A phenylalanine on one of the target's helices lay at the heart of the site, flanked by other hydrophobic side chains and by polar and charged ones farther out. The target was a Tai4 family type VI secretion (T6SS) amidase immunity protein from Vibrionaceae, and the binder was a nanobody of 125 residues. All structures and binding outcomes described here were computational predictions and have not been measured.

Target sequence: MEIRRLVGSIGITLCSLSATASPLSTQSDEQLFKNFALASCIATYYKGSDVAKDAITAMQGYREFSELPLESFFEVSYLLEKDDMASYKSKNGSIIELAYCVDFSNSDGVKKLYAKAKSEL

Starting nanobody: QVQLQESGGGLVQAGGSLRLSCAASGGTFSRYIMGWFRQAPGKEREFVAASAGKIGFTYYADSVRGRFTISRDNAKNTVYLEMNSLKPEDTAVYYCAARGPEGSSLTSSGGYPFWGQGTQVTVSS

Structure prediction before any mutation:
């Protein structure tokens, strides 16, 4: 009498793909680009922190899930290097890096780069 | 006006590691996208990796992703390529290249106006 275990392949199928799609795959290219800009600002001004390391990883994800030209993401990095944080001082003279970074991601510079990138698709 | 000089090439056994260096002079180093390309005998020059910005935002060819690491030291005007888990198919002349931040394809050799002389990497089985 041959003892063969019933292969319950249906319940164990690699439908693990149906478990969860990455949240990044549902973001628009505009959302991904603005979030890349934010992450790059955080990585720059919070350098050495755990959140900066996380932001660097996030930048790769935002770029990888986007259909925008690779060069556009490099251009954002250099736009940040030119920006002036002096106007983001508190009354006590402290720089408010988070406020700057949020505003940078929504800046006219980033919007113009996104529009340029989109037009090249 | 930027001049590039590669070093660190050599002979290494498969599975081994090498670190290439590229010293830049002239121009403002922090303003350049730095790239590594390679050319095997009889093949076209192909993209390996690129680095830009203070944080060294990076991009890699699929064939080297996870094995090679590009990094830069803006204080020394130097870009590095750390090559691990080397394979015989990595045998090539490796070139350092530089370009401005604006332009067309990052991965096309035609997008880079400045080049080093190359350094030979040979991976034996």
């Amino acid at each position: 009498m041959e003892i063969r275990r019933l292969v319950g392949s249906i319940g164990i199928t690699l439908c693990s793909l149906s478990a969860t799609a990455s949240p990044l795959s549902t973001q628009s290219d505009e959302q991904l680009f603005k979030n890349f800009a934010l992450a790059s600002c955080i990585a720059t001004y919070y350098k050495g922190s755990d959140v900066a390391k996380d932001a660097i990883t996030a930048m790769q994800g935002y770029r990888e899930f986007s259909e925008l030209p690779l060069e556009s993401f490099f251009e954002v990095s250099y736009l940040l290097e030119k920006d002036d944080m002096a106007s983001y001082k508190s009354k006590n003279g402290s720089i408010i890096e988070l406020a700057y970074c949020v505003d940078f991601s929504n800046s006219d510079g980033v919007k113009k780069l996104y529009a340029k990138a989109k037009s090249e698709l | 006006q930027v001049q590039l000089q590669e070093s660190g090439g050599g002979l290494v056994q498969a599975g081994g590691s090498l670190r290439l260096s590229c010293a830049a002079s002239g121009g403002t180093f922090s303003r350049y996208i730095m790239g590594w390309f390679r050319q095997a005998p009889g093949k076209e020059r192909e993209f390996v990796a690129a680095s830009a910005g203070k944080i060294g935002f990076t991009y890699y060819a699929d064939s080297v992703r996870g094995r090679f690491t590009i990094s830069r030291d803006n204080a020394k005007n130097t870009v590095y390529l750390e090559m691990n888990s080397l394979k015989p198919e990595d045998t090539a002349v490796y070139y350092c290249a530089a370009r401005g931040p604006e332009g067309s394809s990052l991965t096309s050799s035609g997008g880079y106006p400045f080049w080093g002389q190359g350094t030979q990497v040979t991976v034996s089985s």

Residues were numbered sequentially along each chain, without an antibody numbering scheme. In the starting model, target Phe74 was contacted by nanobody residues from all three loops: Ile33 of CDR1, Ala52, Phe57 and Tyr59 of CDR2, and Leu106 of CDR3. Each mutant was made from, and compared with, the best design so far, termed the parent.

F57W was disfavored by the calculation. In the parent, this CDR2 phenylalanine lay against target Phe36, Met59, Gln60, Arg63, Phe73 and Phe74, a largely hydrophobic enclosure suited to an aromatic ring. The tryptophan mutant could not be placed on the target with confidence, so its contacts were unknown. The larger indole may have exceeded the available space.

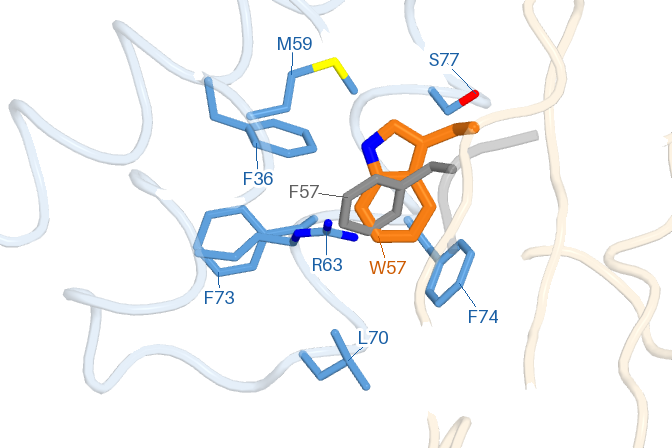
F57W near target Phe36, Met59, Arg63, Phe73 and Phe74, with the old side chain in gray, the new one in orange and target residues in blue. Each close-up shows one of several predicted models, with close polar atoms joined by dashes; a bond that most other predictions lack is treated as absent in the text.

Predicted affinity was lower with S51K. Ser51 of CDR2 had only grazed target Phe74, and the lysine mutant gave no reliable model of the complex. The contacts did not explain the loss, although a long, charged side chain could have disturbed the loop itself.

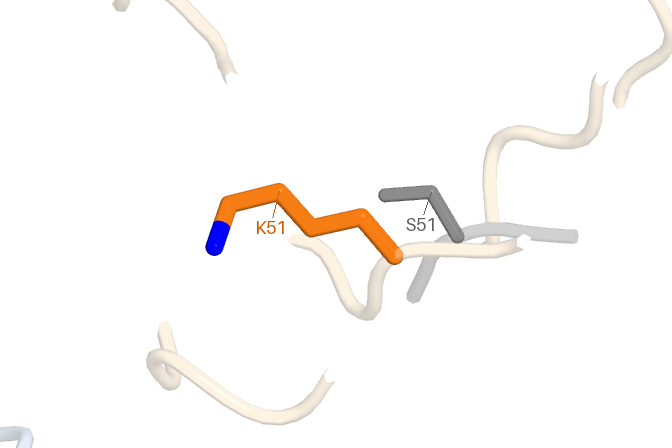
S51K, with no target residue near enough to be drawn.

Y59D came out behind in the prediction. The CDR2 tyrosine had rested on target Arg63, Leu70 and Phe74, and no dependable binding mode emerged for the aspartate. A carboxylate might in principle pair with the arginine, but it would offer little to the two hydrophobic residues, which probably needed the ring to cover them.

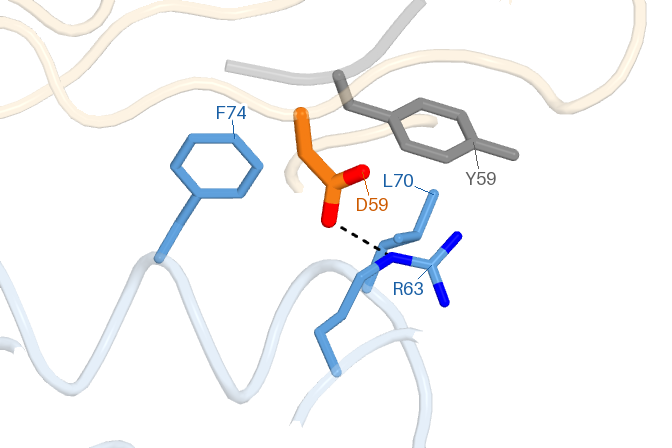
Y59D beside target Arg63, Leu70 and Phe74.

The calculation favored I55S. Ile55 of CDR2 had packed against target Ala43, Thr44 and Met59, whereas the serine lay against Ser40 and Met59 and formed a backbone hydrogen bond with target Ser77. Nanobody Lys54 gained a backbone hydrogen bond to the same serine and a contact with target Thr44, and nanobody Ser30 gained a hydrogen bond to target Glu81. Meanwhile, nanobody Tyr32, Ile33 and Ala52 lost their interactions with target Tyr78. The smaller side chain appeared to let the loop settle differently, exchanging some packing for polar contacts. This mutant became the parent.

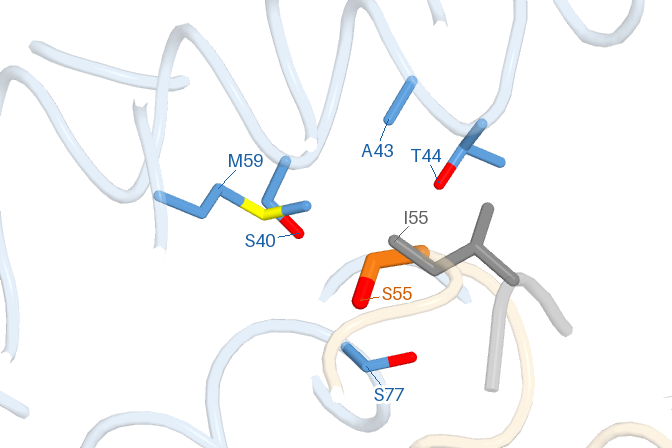
I55S among target Ser40, Ala43, Thr44, Met59 and Ser77.

With L106V, predicted affinity was higher. The CDR3 leucine had touched target Leu70, Glu71 and Phe74 and made a backbone hydrogen bond with Glu71; valine kept only the packing on Glu71 and Phe74. Elsewhere, nanobody Phe57 picked up contacts with target Leu70 and Phe73, and nanobody Arg99 formed a salt bridge with target Glu71. Shortening the side chain may have allowed neighboring parts of the interface to close up. The mutation was retained, making I55S+L106V the parent.

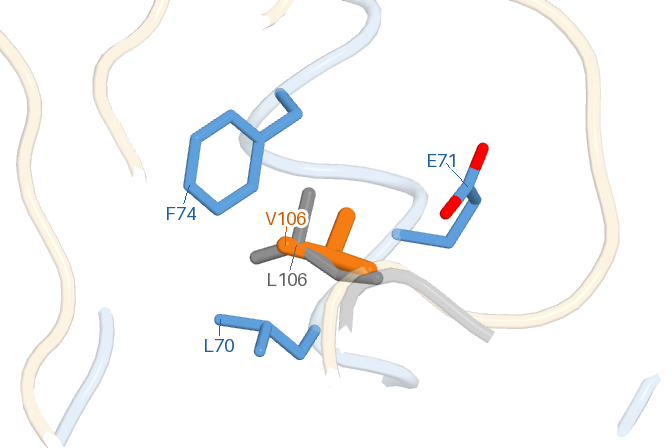
L106V next to target Leu70, Glu71 and Phe74.

K54R left the prediction essentially unchanged. Both basic side chains at this CDR2 position lay against target Thr44 and Glu81. The arginine made a hydrogen bond to target Tyr45 in place of the backbone bond to Ser77, and the salt bridge from nanobody Arg99 to target Glu71 disappeared. Either long, positive residue seemed acceptable beside the glutamate, and the parent was kept.

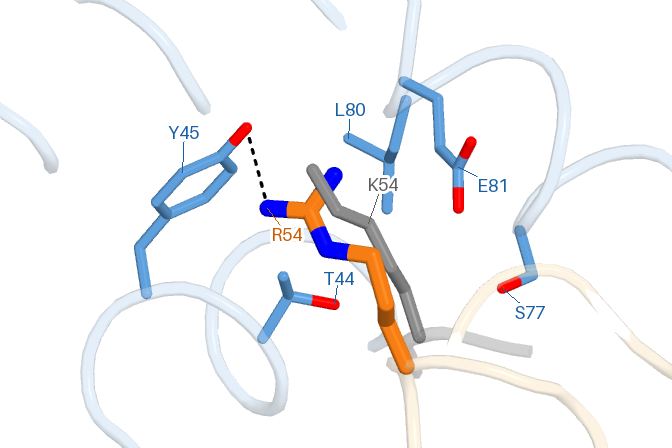
K54R with target Thr44, Tyr45, Ser77 and Glu81.

S30Y was neither favored nor disfavored by the calculation. The CDR1 serine had hydrogen-bonded to target Glu81, which the tyrosine only brushed. That bond presumably contributed little, as is common where water can compete for both partners. The mutation was not adopted.

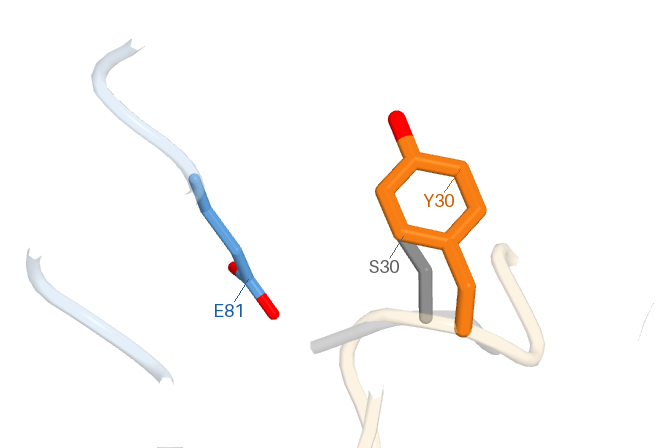
S30Y near target Glu81.

V106A came out level with the parent in the prediction. Alanine still touched target Phe74, and a backbone hydrogen bond to Glu71 replaced the valine's packing on that residue. Nanobody Lys54 gained a backbone hydrogen bond to target Thr44, while nanobody Ser55 lost contact with target Met59. Together with L106V, this suggested that a compact side chain was sufficient at this CDR3 position. Valine stayed in the parent.

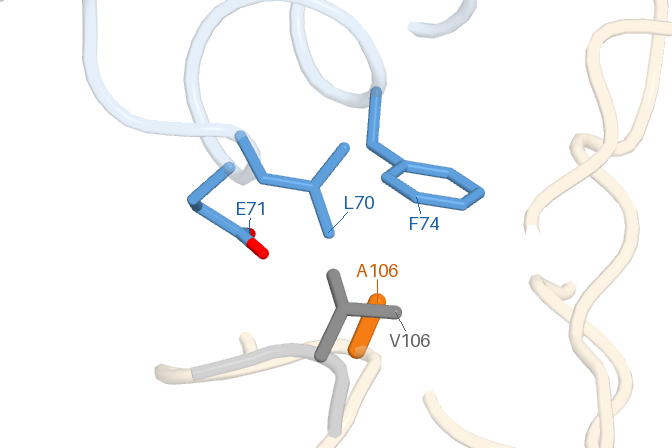
V106A next to target Leu70, Glu71 and Phe74.

Predicted affinity was much lower for A50R. The methyl group of Ala50 in CDR2 had sat directly against target Phe74, and the mutant could not be modelled in a convincing complex. Arginine probably brought too much bulk, along with a charge, into a close hydrophobic contact.

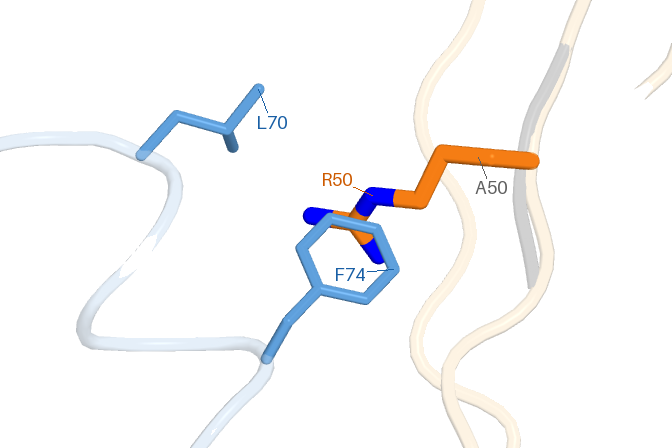
A50R laid onto the parent's pose, with target Leu70 and Phe74.

Y59W was strongly disfavored by the calculation. Tryptophan preserved the tyrosine's contacts with target Arg63, Leu70 and Phe74 and also reached Phe36 and Phe73. Nanobody Arg65 gained a salt bridge with target Glu64, while nanobody Arg99 lost its bridge to target Glu71. These contacts did not account for so large a loss, though the indole may have crowded the region occupied by nanobody Phe57. With aspartate also disfavored, tyrosine appeared to offer a suitable combination of size and hydrophobic surface.

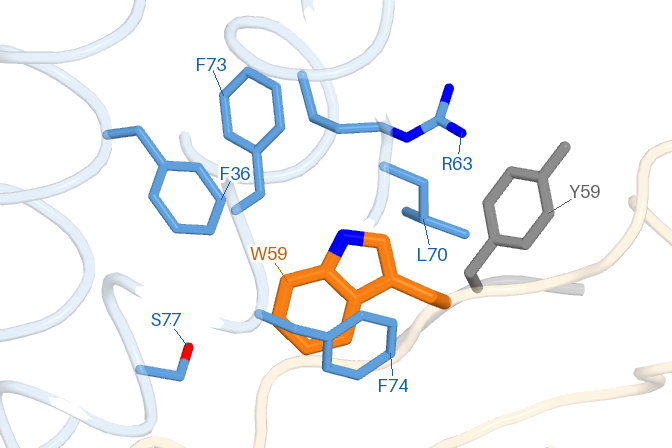
Y59W among target Phe36, Arg63, Leu70, Phe73 and Phe74.

S55R fell far behind in the prediction. The CDR2 serine had fitted against target Ser40 and Met59, but the arginine mutant yielded no trustworthy arrangement of the two proteins. A position that had benefited from losing an isoleucine was unlikely to have room for arginine, and nearby target Lys47 may have made a positive charge less welcome still.

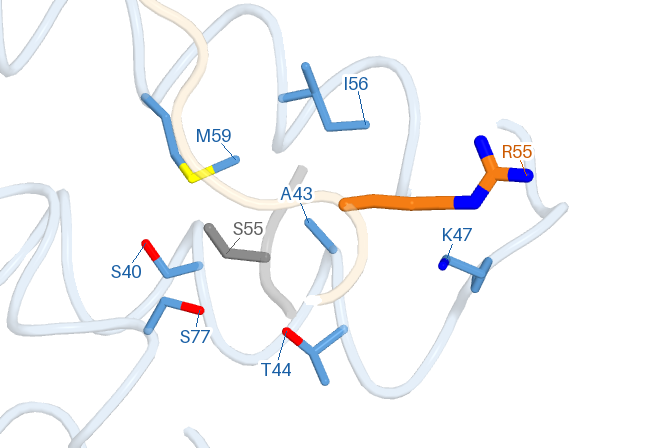
S55R laid onto the parent's pose, with target Ser40, Thr44, Lys47, Met59 and Ser77.

P101I made no appreciable difference to predicted affinity. Pro101 of CDR3 had packed on target Tyr78, and isoleucine extended that contact to Phe74 and Glu75. The added hydrophobic surface brought no evident benefit, perhaps because it was offset by the loss of proline's rigidity. Proline was retained.

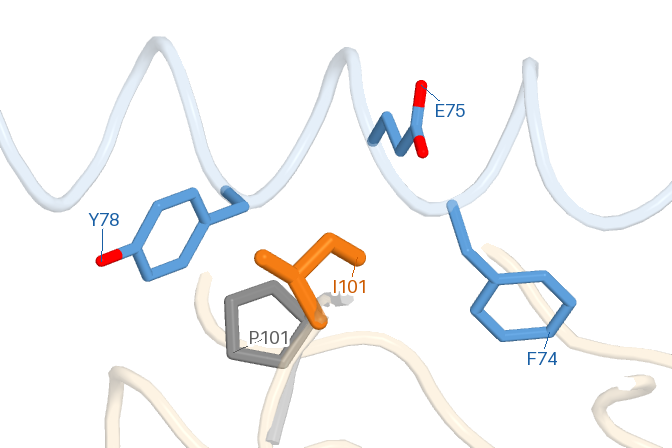
P101I beside target Phe74, Glu75 and Tyr78.

For T58H, the calculation showed no clear preference. The CDR2 threonine had made both backbone and side-chain hydrogen bonds to target Gln60. Histidine kept the backbone bond and packed against the glutamine, suggesting that the threonine hydroxyl was replaceable. The parent remained as it was.

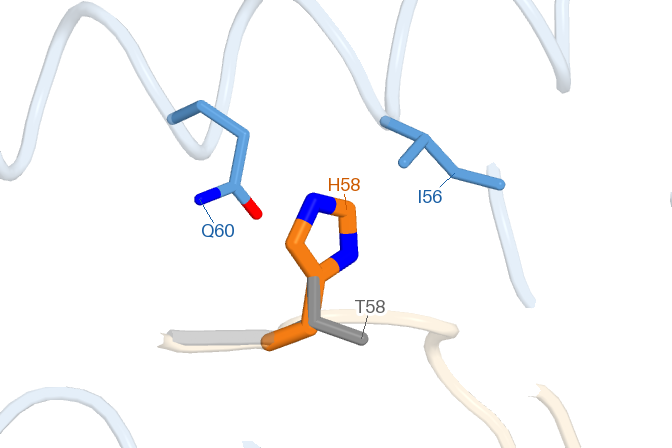
T58H near target Ile56 and Gln60.

The calculation heavily disfavored A52L. Like Ala50, this CDR2 alanine had been in direct contact with target Phe74, and its replacement left the binding mode uncertain. Because leucine is also hydrophobic, size was the likelier problem: the nanobody seemed to approach the target helix too closely here to accommodate it.

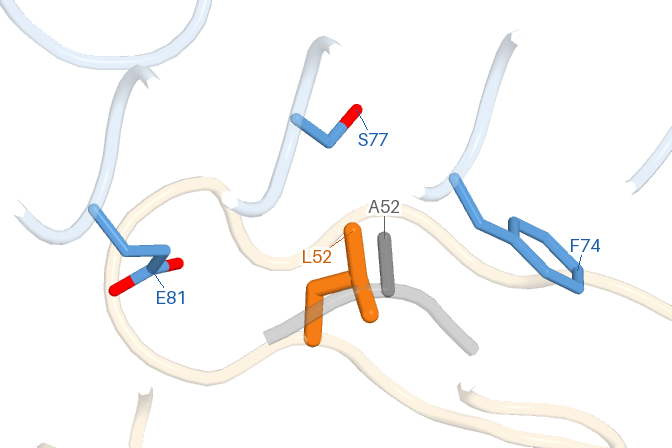
A52L with target Phe74, Ser77 and Glu81.

Predicted affinity was lower with S55V. Valine in this CDR2 position kept the contact with target Met59 but touched Ser77 instead of Ser40. Serine had now outperformed isoleucine, arginine and valine in the predictions, consistent with a tight, partly polar niche that suited a small hydroxyl-bearing residue. The comparisons did not separate the effect of size from that of the hydroxyl.

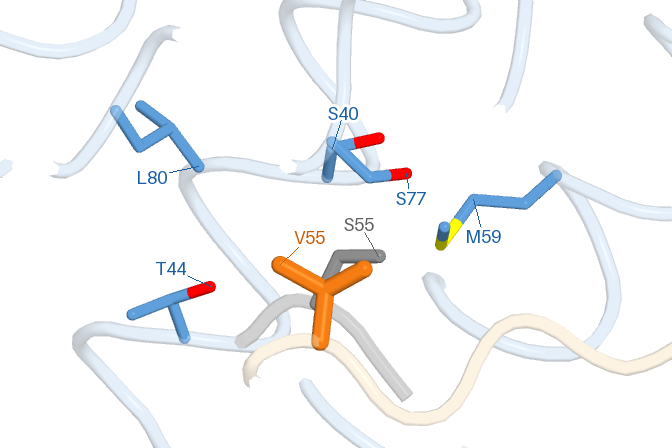
S55V among target Ser40, Thr44, Met59 and Ser77.

S30H came out about even in the prediction. Histidine at this CDR1 position lost the hydrogen bond to target Glu81 and made only marginal contact with it, as tyrosine had. Nanobody Arg65 no longer lay close to the like-charged target Arg63, and nanobody Arg99 lost its salt bridge with target Glu71. The position again appeared tolerant, and serine was kept.

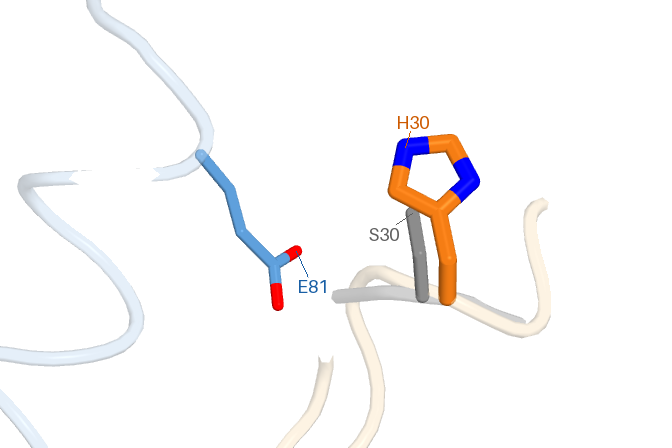
S30H near target Glu81.

T58P came out ahead in the prediction. Proline gave up the threonine's hydrogen bonds to target Gln60 and instead packed on Ile56 and Gln60. Framework Arg65 of the nanobody gained a salt bridge with target Glu64, while nanobody Phe57 lost contact with target Leu70 and Phe73, and the bridge from nanobody Arg99 to target Glu71 was lost. Since histidine had been neutral, the gain may have come from the new hydrophobic contact with Ile56 or from stiffening CDR2 between its aromatic residues. The mutation was carried forward.

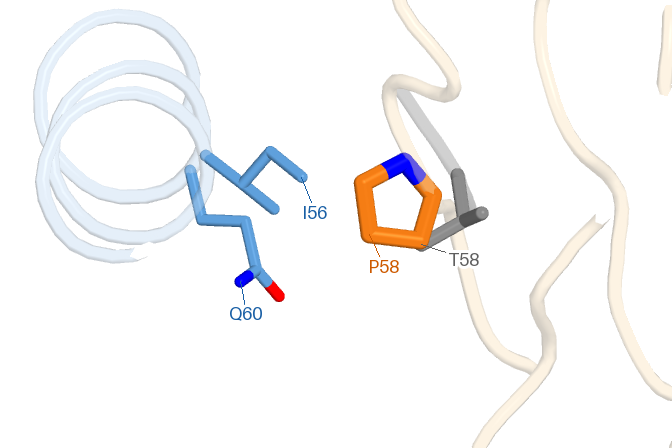
T58P against target Ile56 and Gln60.

The best design overall was I55S+T58P+L106V, which came out far ahead of the starting nanobody in the prediction and had a confidently modelled interface.

Final nanobody: QVQLQESGGGLVQAGGSLRLSCAASGGTFSRYIMGWFRQAPGKEREFVAASAGKSGFPYYADSVRGRFTISRDNAKNTVYLEMNSLKPEDTAVYYCAARGPEGSSVTSSGGYPFWGQGTQVTVSS

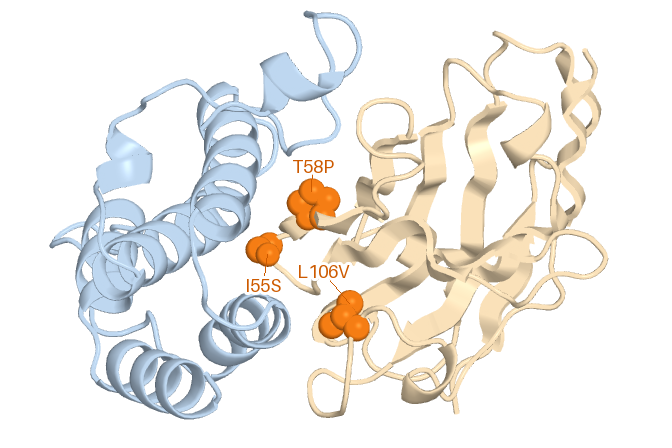
The final complex, with the target in pale blue, the nanobody in pale orange and the side chains that differ from the start as orange spheres.

Taken together, the predictions favored a close fit around target Phe74, supplied mainly by CDR2. Nanobody Phe57, against target Phe36, Met59, Gln60, Arg63 and Phe74, and nanobody Tyr59, against target Arg63, Leu70 and Phe74, were best left as single-ring aromatics, with alanines at positions 50 and 52 leaving room for the target's ring. The calculations preferred serine at nanobody position 55, where it finally hydrogen-bonded to target Thr44 and Ser77; proline at 58, against target Ile56 and Gln60; and valine or alanine at 106, beside target Glu71 and Phe74. Nanobody positions 30, 54 and 101 tolerated the substitutions tried, and the salt bridge from nanobody Arg99 appeared dispensable. The changes to avoid, according to the predictions, were tryptophan at nanobody position 57 or 59, aspartate at 59, and larger side chains at 50, 51, 52 or 55, whether charged or hydrophobic.